Editing an antibody against a Streptomyces lipoyl domain-containing protein

The starting design is an antibody Fv that sits across strands and loops of a lipoyl domain-containing protein from Streptomyces. All structures and outcomes here are computed, not measured.

Target: MTDVAVEVLLPKIGLTMQEGTIDEWLVPTGGAVAEGDALLRLATDKVDVDVEAEAAGRLHPVVPTGTTLPAGALIGWLLAEGEQPPDPAGTPMPAGSGS

Starting design: VH: DVQLQESGPSLVKPSQTLSLTCSVTGDSVSRANWSWIRKFPGNRLEYMGYVKPGGRAKYNPSLKSRISITRDTSKNQYYLDLNSVTTEDTATYYCANGNLAYWGQGTLVTVSA VL: DIVLTQSPATLSVTPGNSVSLSCRASQSIEYVLHWYQQKSHESPRLLIKYASELESGIPSRFSGSGSGTDFTLSINSVETEDFGMYFCQQDERSPPTFGGGTKLEIK

The predicted pose of the binder on its target:
Amino acid sequence: MTDVAVEVLLPKIGLTMQEGTIDEWLVPTGGAVAEGDALLRLATDKVDVDVEAEAAGRLHPVVPTGTTLPAGALIGWLLAEGEQPPDPAGTPMPAGSGS
Amino acid sequence: DVQLQESGPSLVKPSQTLSLTCSVTGDSVSRANWSWIRKFPGNRLEYMGYVKPGGRAKYNPSLKSRISITRDTSKNQYYLDLNSVTTEDTATYYCANGNLAYWGQGTLVTVSA
Amino acid sequence: DIVLTQSPATLSVTPGNSVSLSCRASQSIEYVLHWYQQKSHESPRLLIKYASELESGIPSRFSGSGSGTDFTLSINSVETEDFGMYFCQQDERSPPTFGGGTKLEIK
């Protein structure tokens, strides 16, 4: 019945990147993607990068666009149809929470 | 804590360029998105645009290329220029961070002949 | 652009009573709606993100609900410091847009 929800993590682009900004999700919230589809635009201090989905699923963002986070931070989920996101380990919003 | 403060003229004549500065403390202008928003009389808010970590900007299409958002990372400041203003540009102008969690206090700019 | 329509424009309430503020989107924005409070001469303050997620440091008497096009901000047992303007904001579709606001005032 259920597929395992797939984490969307802020990727490390290049050897020296330590953080990035979620500039734009390229898929509507709840929209389906296949592996390899363009998923988000990441703004770094050097370039904008379009990041591809690493799995199929429906997009569930957990961090608002415009948020800057370290590489590896949880920024969303790819869910099966009707699947609810798992309880995340921490709060995705940066506003004073420290998560 | 991130703090933002707007500065600039409170009165601008029609057809001139409205120029504002946002001074940022507690974060680096070079590391995040930084936004401008305005509130018109009657409480209508309009998102104007932002500058990205690489210095590229993105604008609300409603401003029809009248807008420019730039930054000076050495001063930890970013700027709004709005060209060819009319009385309809009278508003309180706010700077804010990229996800709109932190806002400045706002500065009223009146456009009047 | 997505239009957010807030109602009522003004809501008068005696402290201690509970209220609900409405925000309606012109098309579905899923859960990507945020609520702000703005008191006179202050910056906007984020209260609720993603329709229902309470921002850190915001009193638990505030709560949000809704998805799709209809959203509600609820304040249980309004306190005197709660009076002011309330705005909803979406960022599902560019550009981000705001509702016209609801003024919460003392009855």

Numbering is sequential along each chain, not by an antibody scheme. Heavy-chain R31, K52, R56 and K58 form salt bridges with the target's acidic E19, D23, E24 and D48. The light chain gathers around target T29 and the stretch from H60 to P64.

Q: Round 1 changes N to F at heavy-chain position 33, which rests against target T21, and A to T at heavy-chain position 57, which has no stable contact. Is the variant predicted to bind less or more avidly than the start?

A: More avidly, and it becomes the running best. F33 spreads across target T21, D23, A43 and G66, while T57 stays clear. With two edits, neither can take the credit.

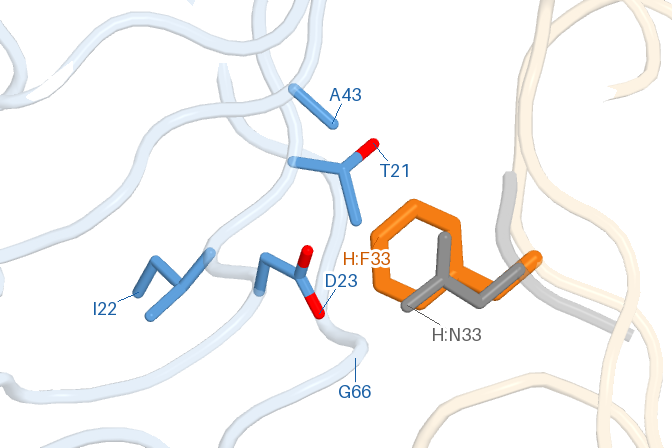
Heavy-chain N to F at position 33 near target T21, D23, A43 and G66, with the old side chain gray, the new orange and the target blue. Throughout, dashed lines are the polar contacts of just the one model drawn; some don't hold up in repeat predictions, and the text doesn't count them.

Q: Round 2 changes P to F at heavy-chain position 53, N to D at heavy-chain 99 and Y to F at light-chain 31. The old residues touch target D45; G66 and T67; and T29, H60 and P61, respectively. Does this favour binding or disfavour it?

A: It strongly disfavours predicted binding and is dropped. No reliable pose emerges, and the causes cannot be separated.

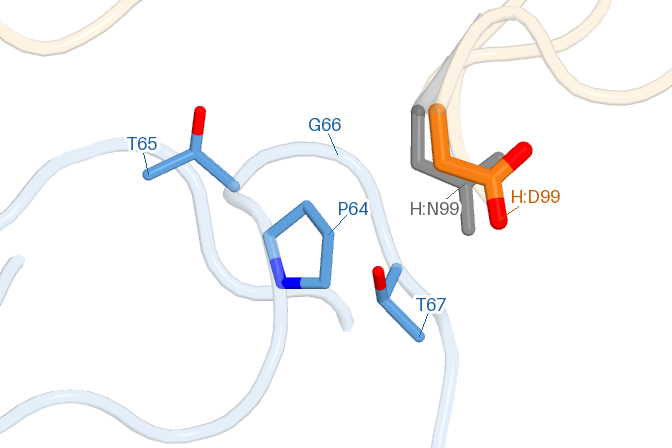
Heavy-chain N to D at position 99, overlaid on the earlier pose near target P64 to T67.

Q: Round 3 changes G to V at heavy-chain position 98, which grazes target T65 and G66. What is the expected outcome?

A: Likely much impaired, with no dependable pose, so glycine stays. The loop may need its small size or flexibility.

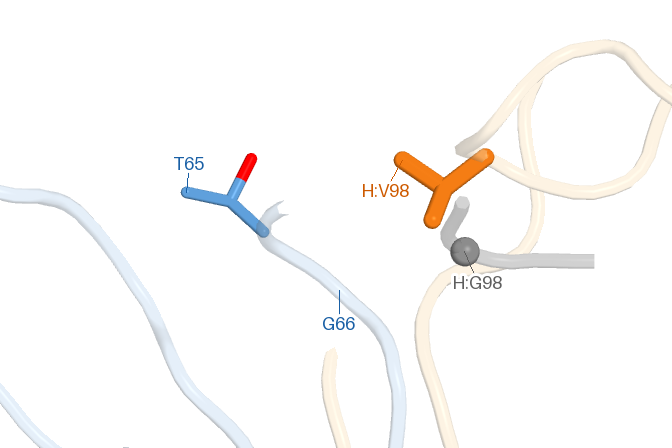
Heavy-chain G to V at position 98 beside target T65 and G66.

Q: Round 4 changes Y to A at heavy-chain position 50, which hydrogen-bonds to target D23, and K to R at heavy-chain 52, which pairs with target D23 and D48. Is predicted binding less or more avid?

A: Less avid, so neither is kept. R52 preserves both salt bridges, but A50 loses the hydrogen bond, and heavy-chain K58 moves from target E24 to D23. That disturbed network may explain the loss.

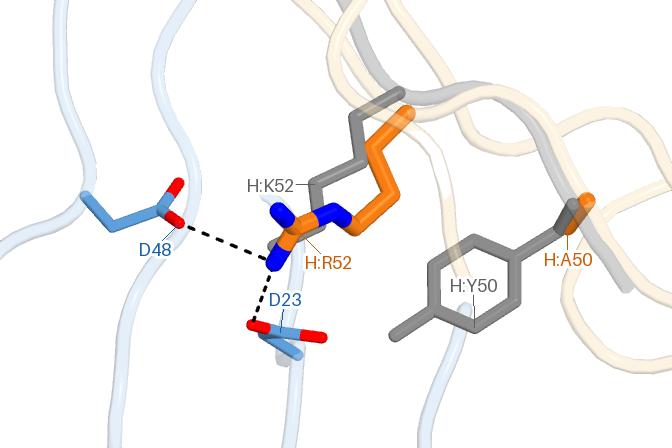
Heavy-chain Y to A at position 50 and K to R at 52, with target D23 and D48.

Q: Round 5 changes F to Y at heavy-chain position 33, which lies against target T21, D23, A43 and G66. Does the hydroxyl favour binding or disfavour it?

A: It sharply disfavours modelled binding, leaving no trustworthy pose, and F33 stays. The site may lack room or a partner for the hydroxyl.

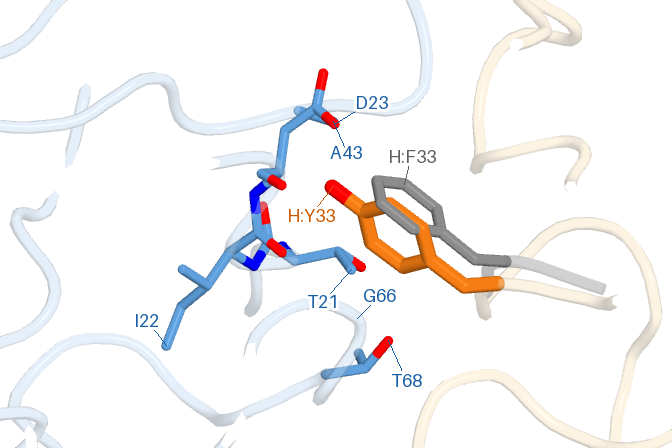
Heavy-chain F to Y at position 33, overlaid on the earlier pose near target T21, D23, A43 and G66.

Q: Round 6 changes S to N at light-chain position 52, which brushes target T91 and M93. What outcome is expected?

A: Likely comparable to the running best, which stands. Asparagine finds no lasting contact, suggesting a peripheral position.

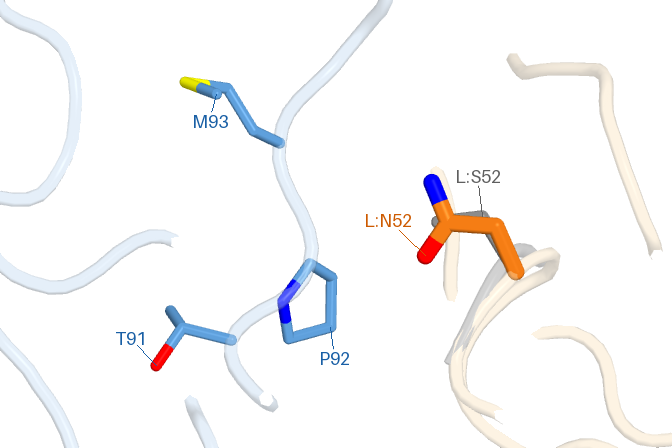
Light-chain S to N at position 52 near target T91, P92 and M93.

Q: Round 7 changes Y to D at light-chain position 50, which covers target V62, V63 and P64 and hydrogen-bonds to the V63 backbone. Should the variant bind less or more avidly?

A: Far less avidly, by prediction, so it is discarded. No pose is convincing; a short, charged side chain probably suits this hydrophobic patch poorly.

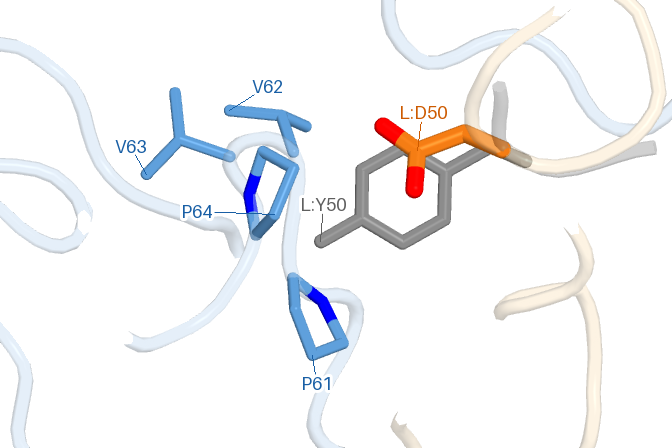
Light-chain Y to D at position 50, overlaid on the earlier pose near target P61 to P64.

Q: Round 8 changes only N to D at heavy-chain position 99, which hydrogen-bonds to target T67 and, backbone to backbone, G66. Is binding favoured or disfavoured?

A: Heavily disfavoured in the prediction, with no reliable pose, so N99 stays. Aspartate has a similar shape, so the added charge or lost amide donor is the likely problem.

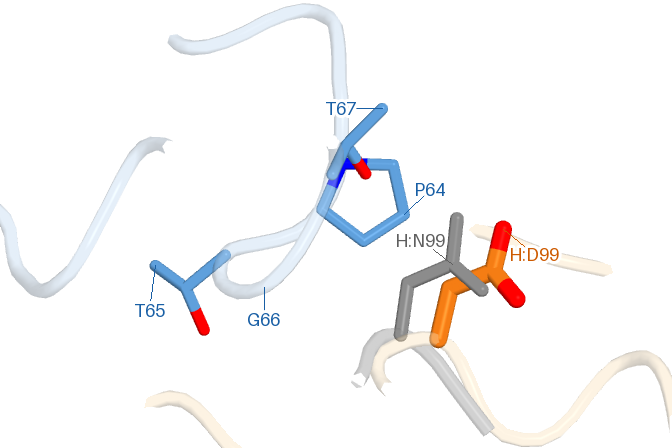
Heavy-chain N to D at position 99, overlaid on the earlier pose beside target G66 and T67.

Q: Round 9 changes N to W at heavy-chain position 99, that same partner of target G66 and T67. What is the expected outcome?

A: Likely much impaired, and not kept. W99 leans on target P64, G66 and T67, but the hydrogen bonds vanish and the pose shifts. Bulk apparently cannot replace the polar fit.

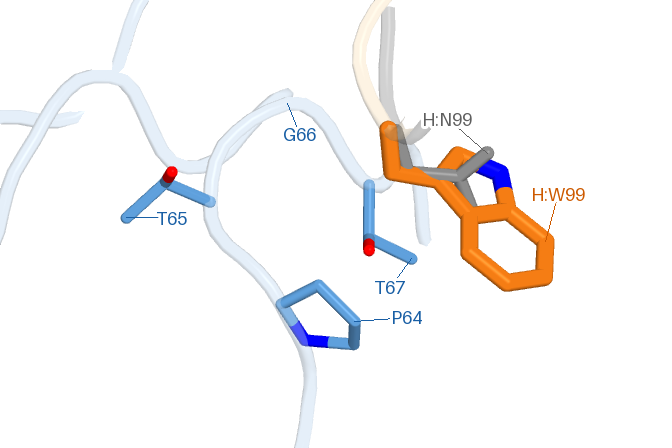
Heavy-chain N to W at position 99 with target P64 to T67.

Q: Round 10 changes Y to F at light-chain position 50, the ring over target V62, V63 and P64. Is predicted binding less or more avid?

A: More avid, giving a new running best. F50 keeps the packing without the hydrogen bond to target V63. Perhaps that bond does not repay the cost of stripping water from the hydroxyl.

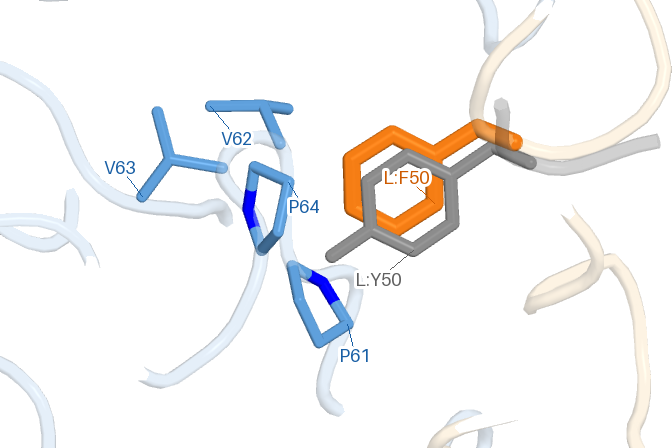
Light-chain Y to F at position 50 with target P61 to P64.

Q: Round 11 changes F to L at light-chain position 50, on that same target patch. Does this favour binding or disfavour it?

A: It greatly disfavours computed binding, so F50 stays. Leucine reaches target V62 and V63 but leaves P64 to light-chain H34, and heavy-chain R56 loses hydrogen bonds to the target backbone. A flat ring probably fits the proline better.

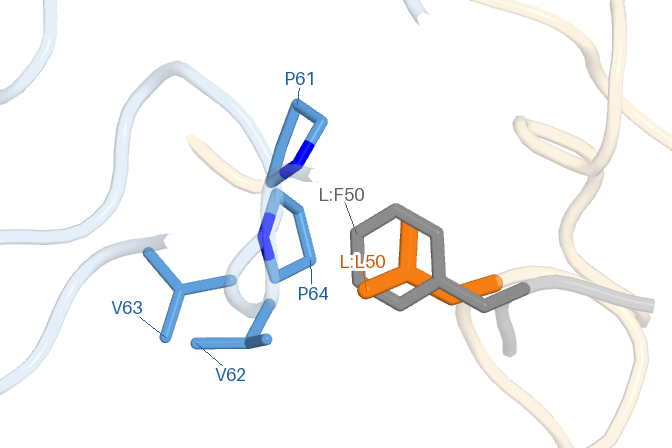
Light-chain F to L at position 50 with target P61 to P64.

Q: Round 12 changes G to R at heavy-chain position 98, which skims target T65 and G66, and Y to K at heavy-chain 102, which has no stable contact. What outcome is expected?

A: Likely impaired, and both are dropped. R98 hydrogen-bonds to target T65 and meets G66, while K102 stays clear. Heavy-chain N99 loses its backbone bond to G66 and its packing against T67, which may outweigh the gains.

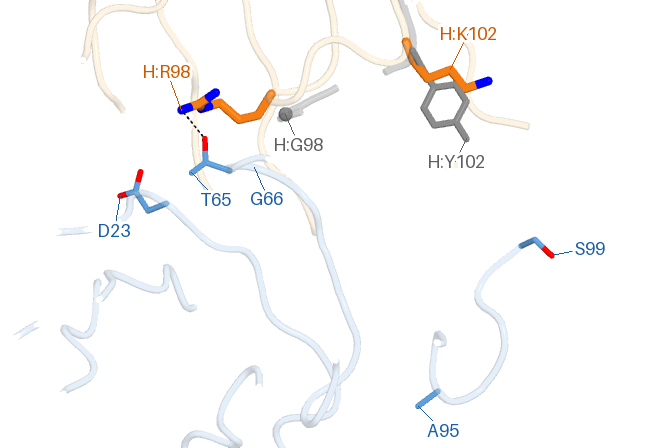
Heavy-chain G to R at position 98 and Y to K at 102, with target D23, T65 and G66.

Q: Round 13 changes F to V at heavy-chain position 33, N to D at heavy-chain 99 and F to G at light-chain 50. These sit around target T21, T67 and P64, respectively. Is predicted binding less or more avid?

A: Far less avid, with no credible pose, and nothing is kept. D99 fares badly alone, and losing both rings may compound that.

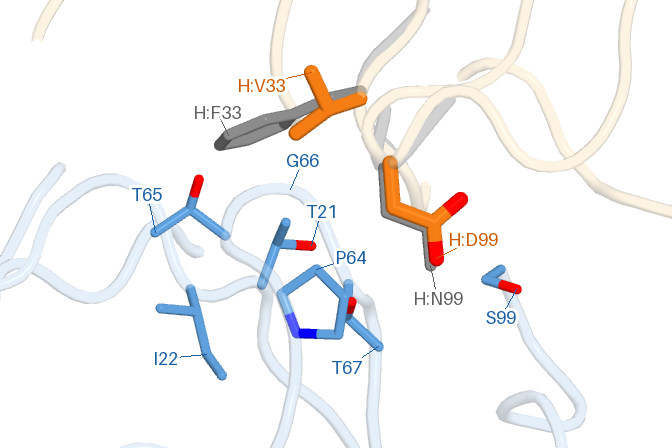
Heavy-chain F to V at position 33 and N to D at 99, overlaid on the earlier pose near target T21 and P64 to T67.

Q: Round 14 reverts F to N at heavy-chain position 33, which touches target T21, D23, A43 and G66. Is predicted binding favoured or disfavoured?

A: Neither, it seems, and F33 stays. N33 hydrogen-bonds to target D23, which heavy-chain Y50 and K52 now also press against. This may offset the lost packing, and it cautions against crediting the ring for round 1.

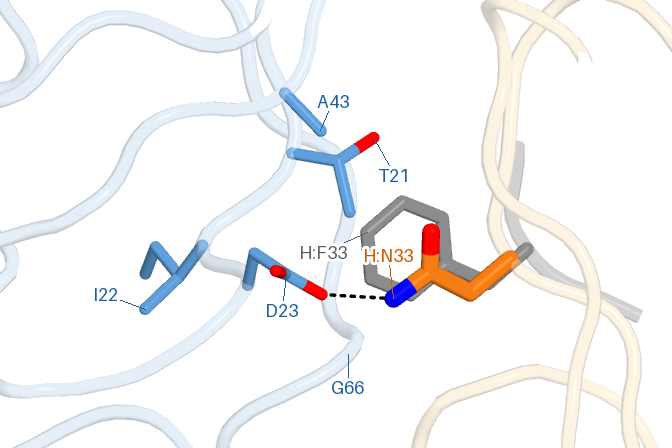
Heavy-chain F to N at position 33 with target T21, D23, A43 and G66.

Q: Round 15 changes L to N at light-chain position 54, which has no lasting target contact. What is the expected outcome?

A: Likely comparable, so the running best stands. N54 does not engage the target either, which probably explains the tie.

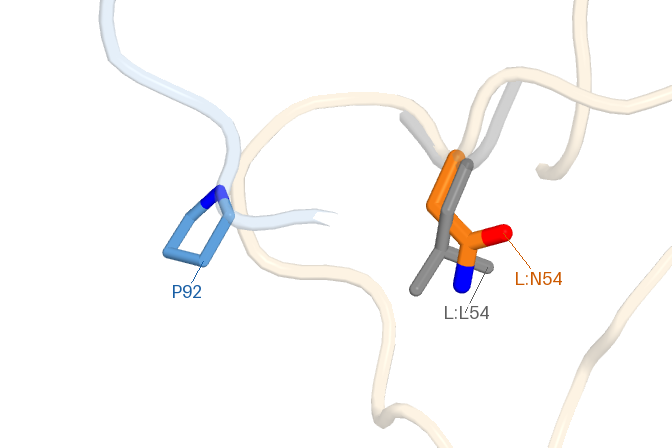
Light-chain L to N at position 54 with target P92.

Q: Round 16 changes F to L at heavy-chain position 33, Y to N at heavy-chain 102 and D to G at light-chain 91. F33 covers the patch around target T21, Y102 has no stable contact, and D91 hydrogen-bonds to target T65. Is predicted binding less or more avid?

A: More avid, and all three join the running best. L33 touches only target T21, N102 stays clear, and G91 just grazes T65. Heavy-chain K52 gains packing against target D23 and A43, and P53 moves from target D45 to T21. Smaller residues may let their neighbours settle closer, but no edit is isolated.

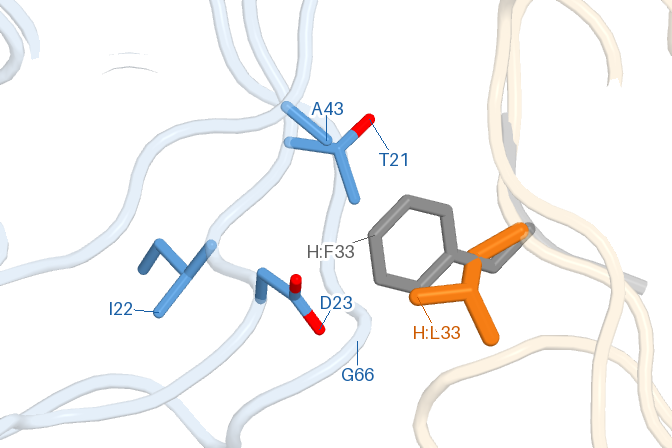
Heavy-chain F to L at position 33 with target T21, D23, A43 and G66.

Q: Round 17 changes K to Y at heavy-chain position 52, which bridges target D23 and D48, and F to H at light-chain 50, over target V62 to P64. Does this favour binding or disfavour it?

A: It strongly disfavours predicted binding, gives no dependable pose and is dropped. The lost charge, the more polar ring or both could be responsible.

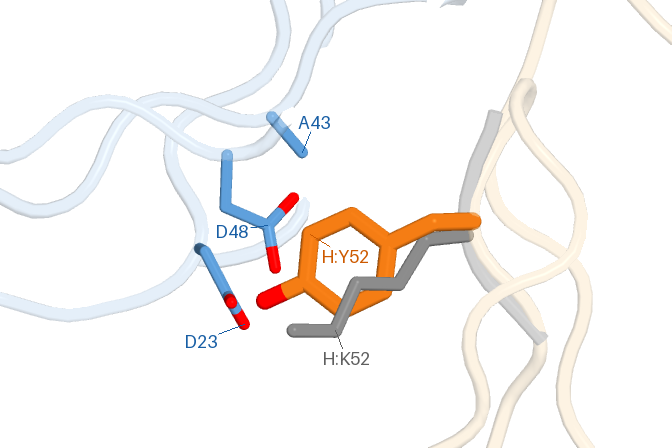
Heavy-chain K to Y at position 52, overlaid on the earlier pose near target D23, A43 and D48.

Q: Round 18 changes V to M at light-chain position 32, against target T29, and F to Y at light-chain 50, over target V62 to P64. What outcome is expected?

A: Likely impaired, so neither is kept. M32 adds contact with target P61 and Y50 regains its bond to V63, so the contacts do not explain the loss. Round 10 suggests the hydroxyl contributes.

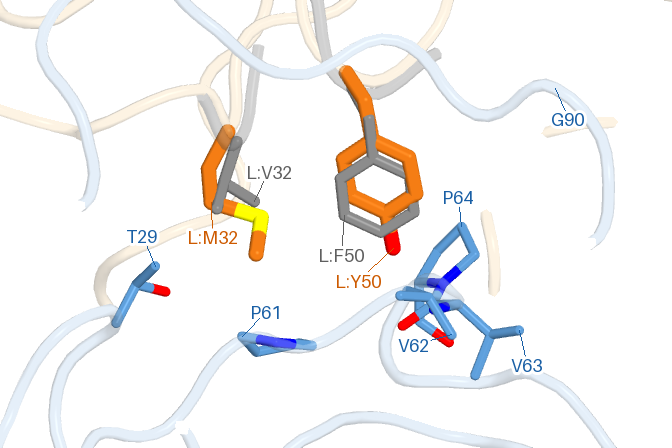
Light-chain V to M at position 32 and F to Y at 50, with target T29 and P61 to P64.

The overall best is the round 16 design, predicted to bind far better than the start, with a confidently modelled interface. It carries heavy-chain L33, T57 and N102 and light-chain F50 and G91.

Final design: VH: DVQLQESGPSLVKPSQTLSLTCSVTGDSVSRALWSWIRKFPGNRLEYMGYVKPGGRTKYNPSLKSRISITRDTSKNQYYLDLNSVTTEDTATYYCANGNLANWGQGTLVTVSA VL: DIVLTQSPATLSVTPGNSVSLSCRASQSIEYVLHWYQQKSHESPRLLIKFASELESGIPSRFSGSGSGTDFTLSINSVETEDFGMYFCQQGERSPPTFGGGTKLEIK

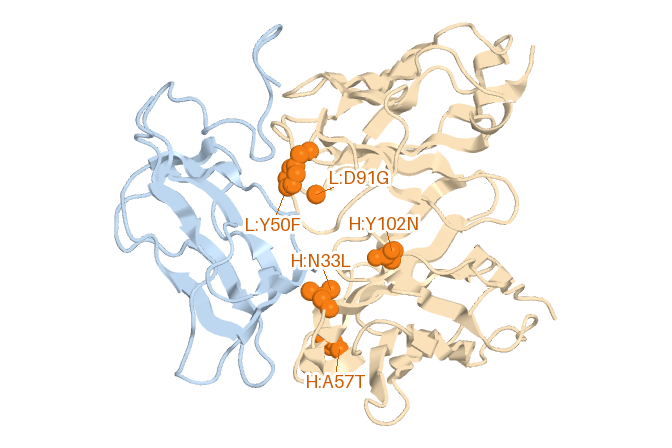
The final complex, with the target pale blue, the binder pale orange and side chains that differ from the start as orange spheres.

The predictions favour a binder that meets the target's D23, E24 and D48 with positive charge, here heavy-chain K52, R56 and K58, supported by a hydrogen bond from heavy-chain Y50. Target V62 to P64 prefers a nonpolar aromatic ring at light-chain 50, where phenylalanine beats tyrosine. Target G66 and T67 suit a small neutral amide at heavy-chain 99, with glycine before it. Light-chain E30, Y31, V32 and E92 surround target T29, though none is tested alone. Heavy-chain 33 accepts phenylalanine, asparagine or, alongside other edits, leucine.

The predictions argue against tyrosine at heavy-chain 33, valine at heavy-chain 98, aspartate or tryptophan at heavy-chain 99, and aspartate or leucine at light-chain 50. On this surface, matching the local chemistry appears to matter more than adding contacts.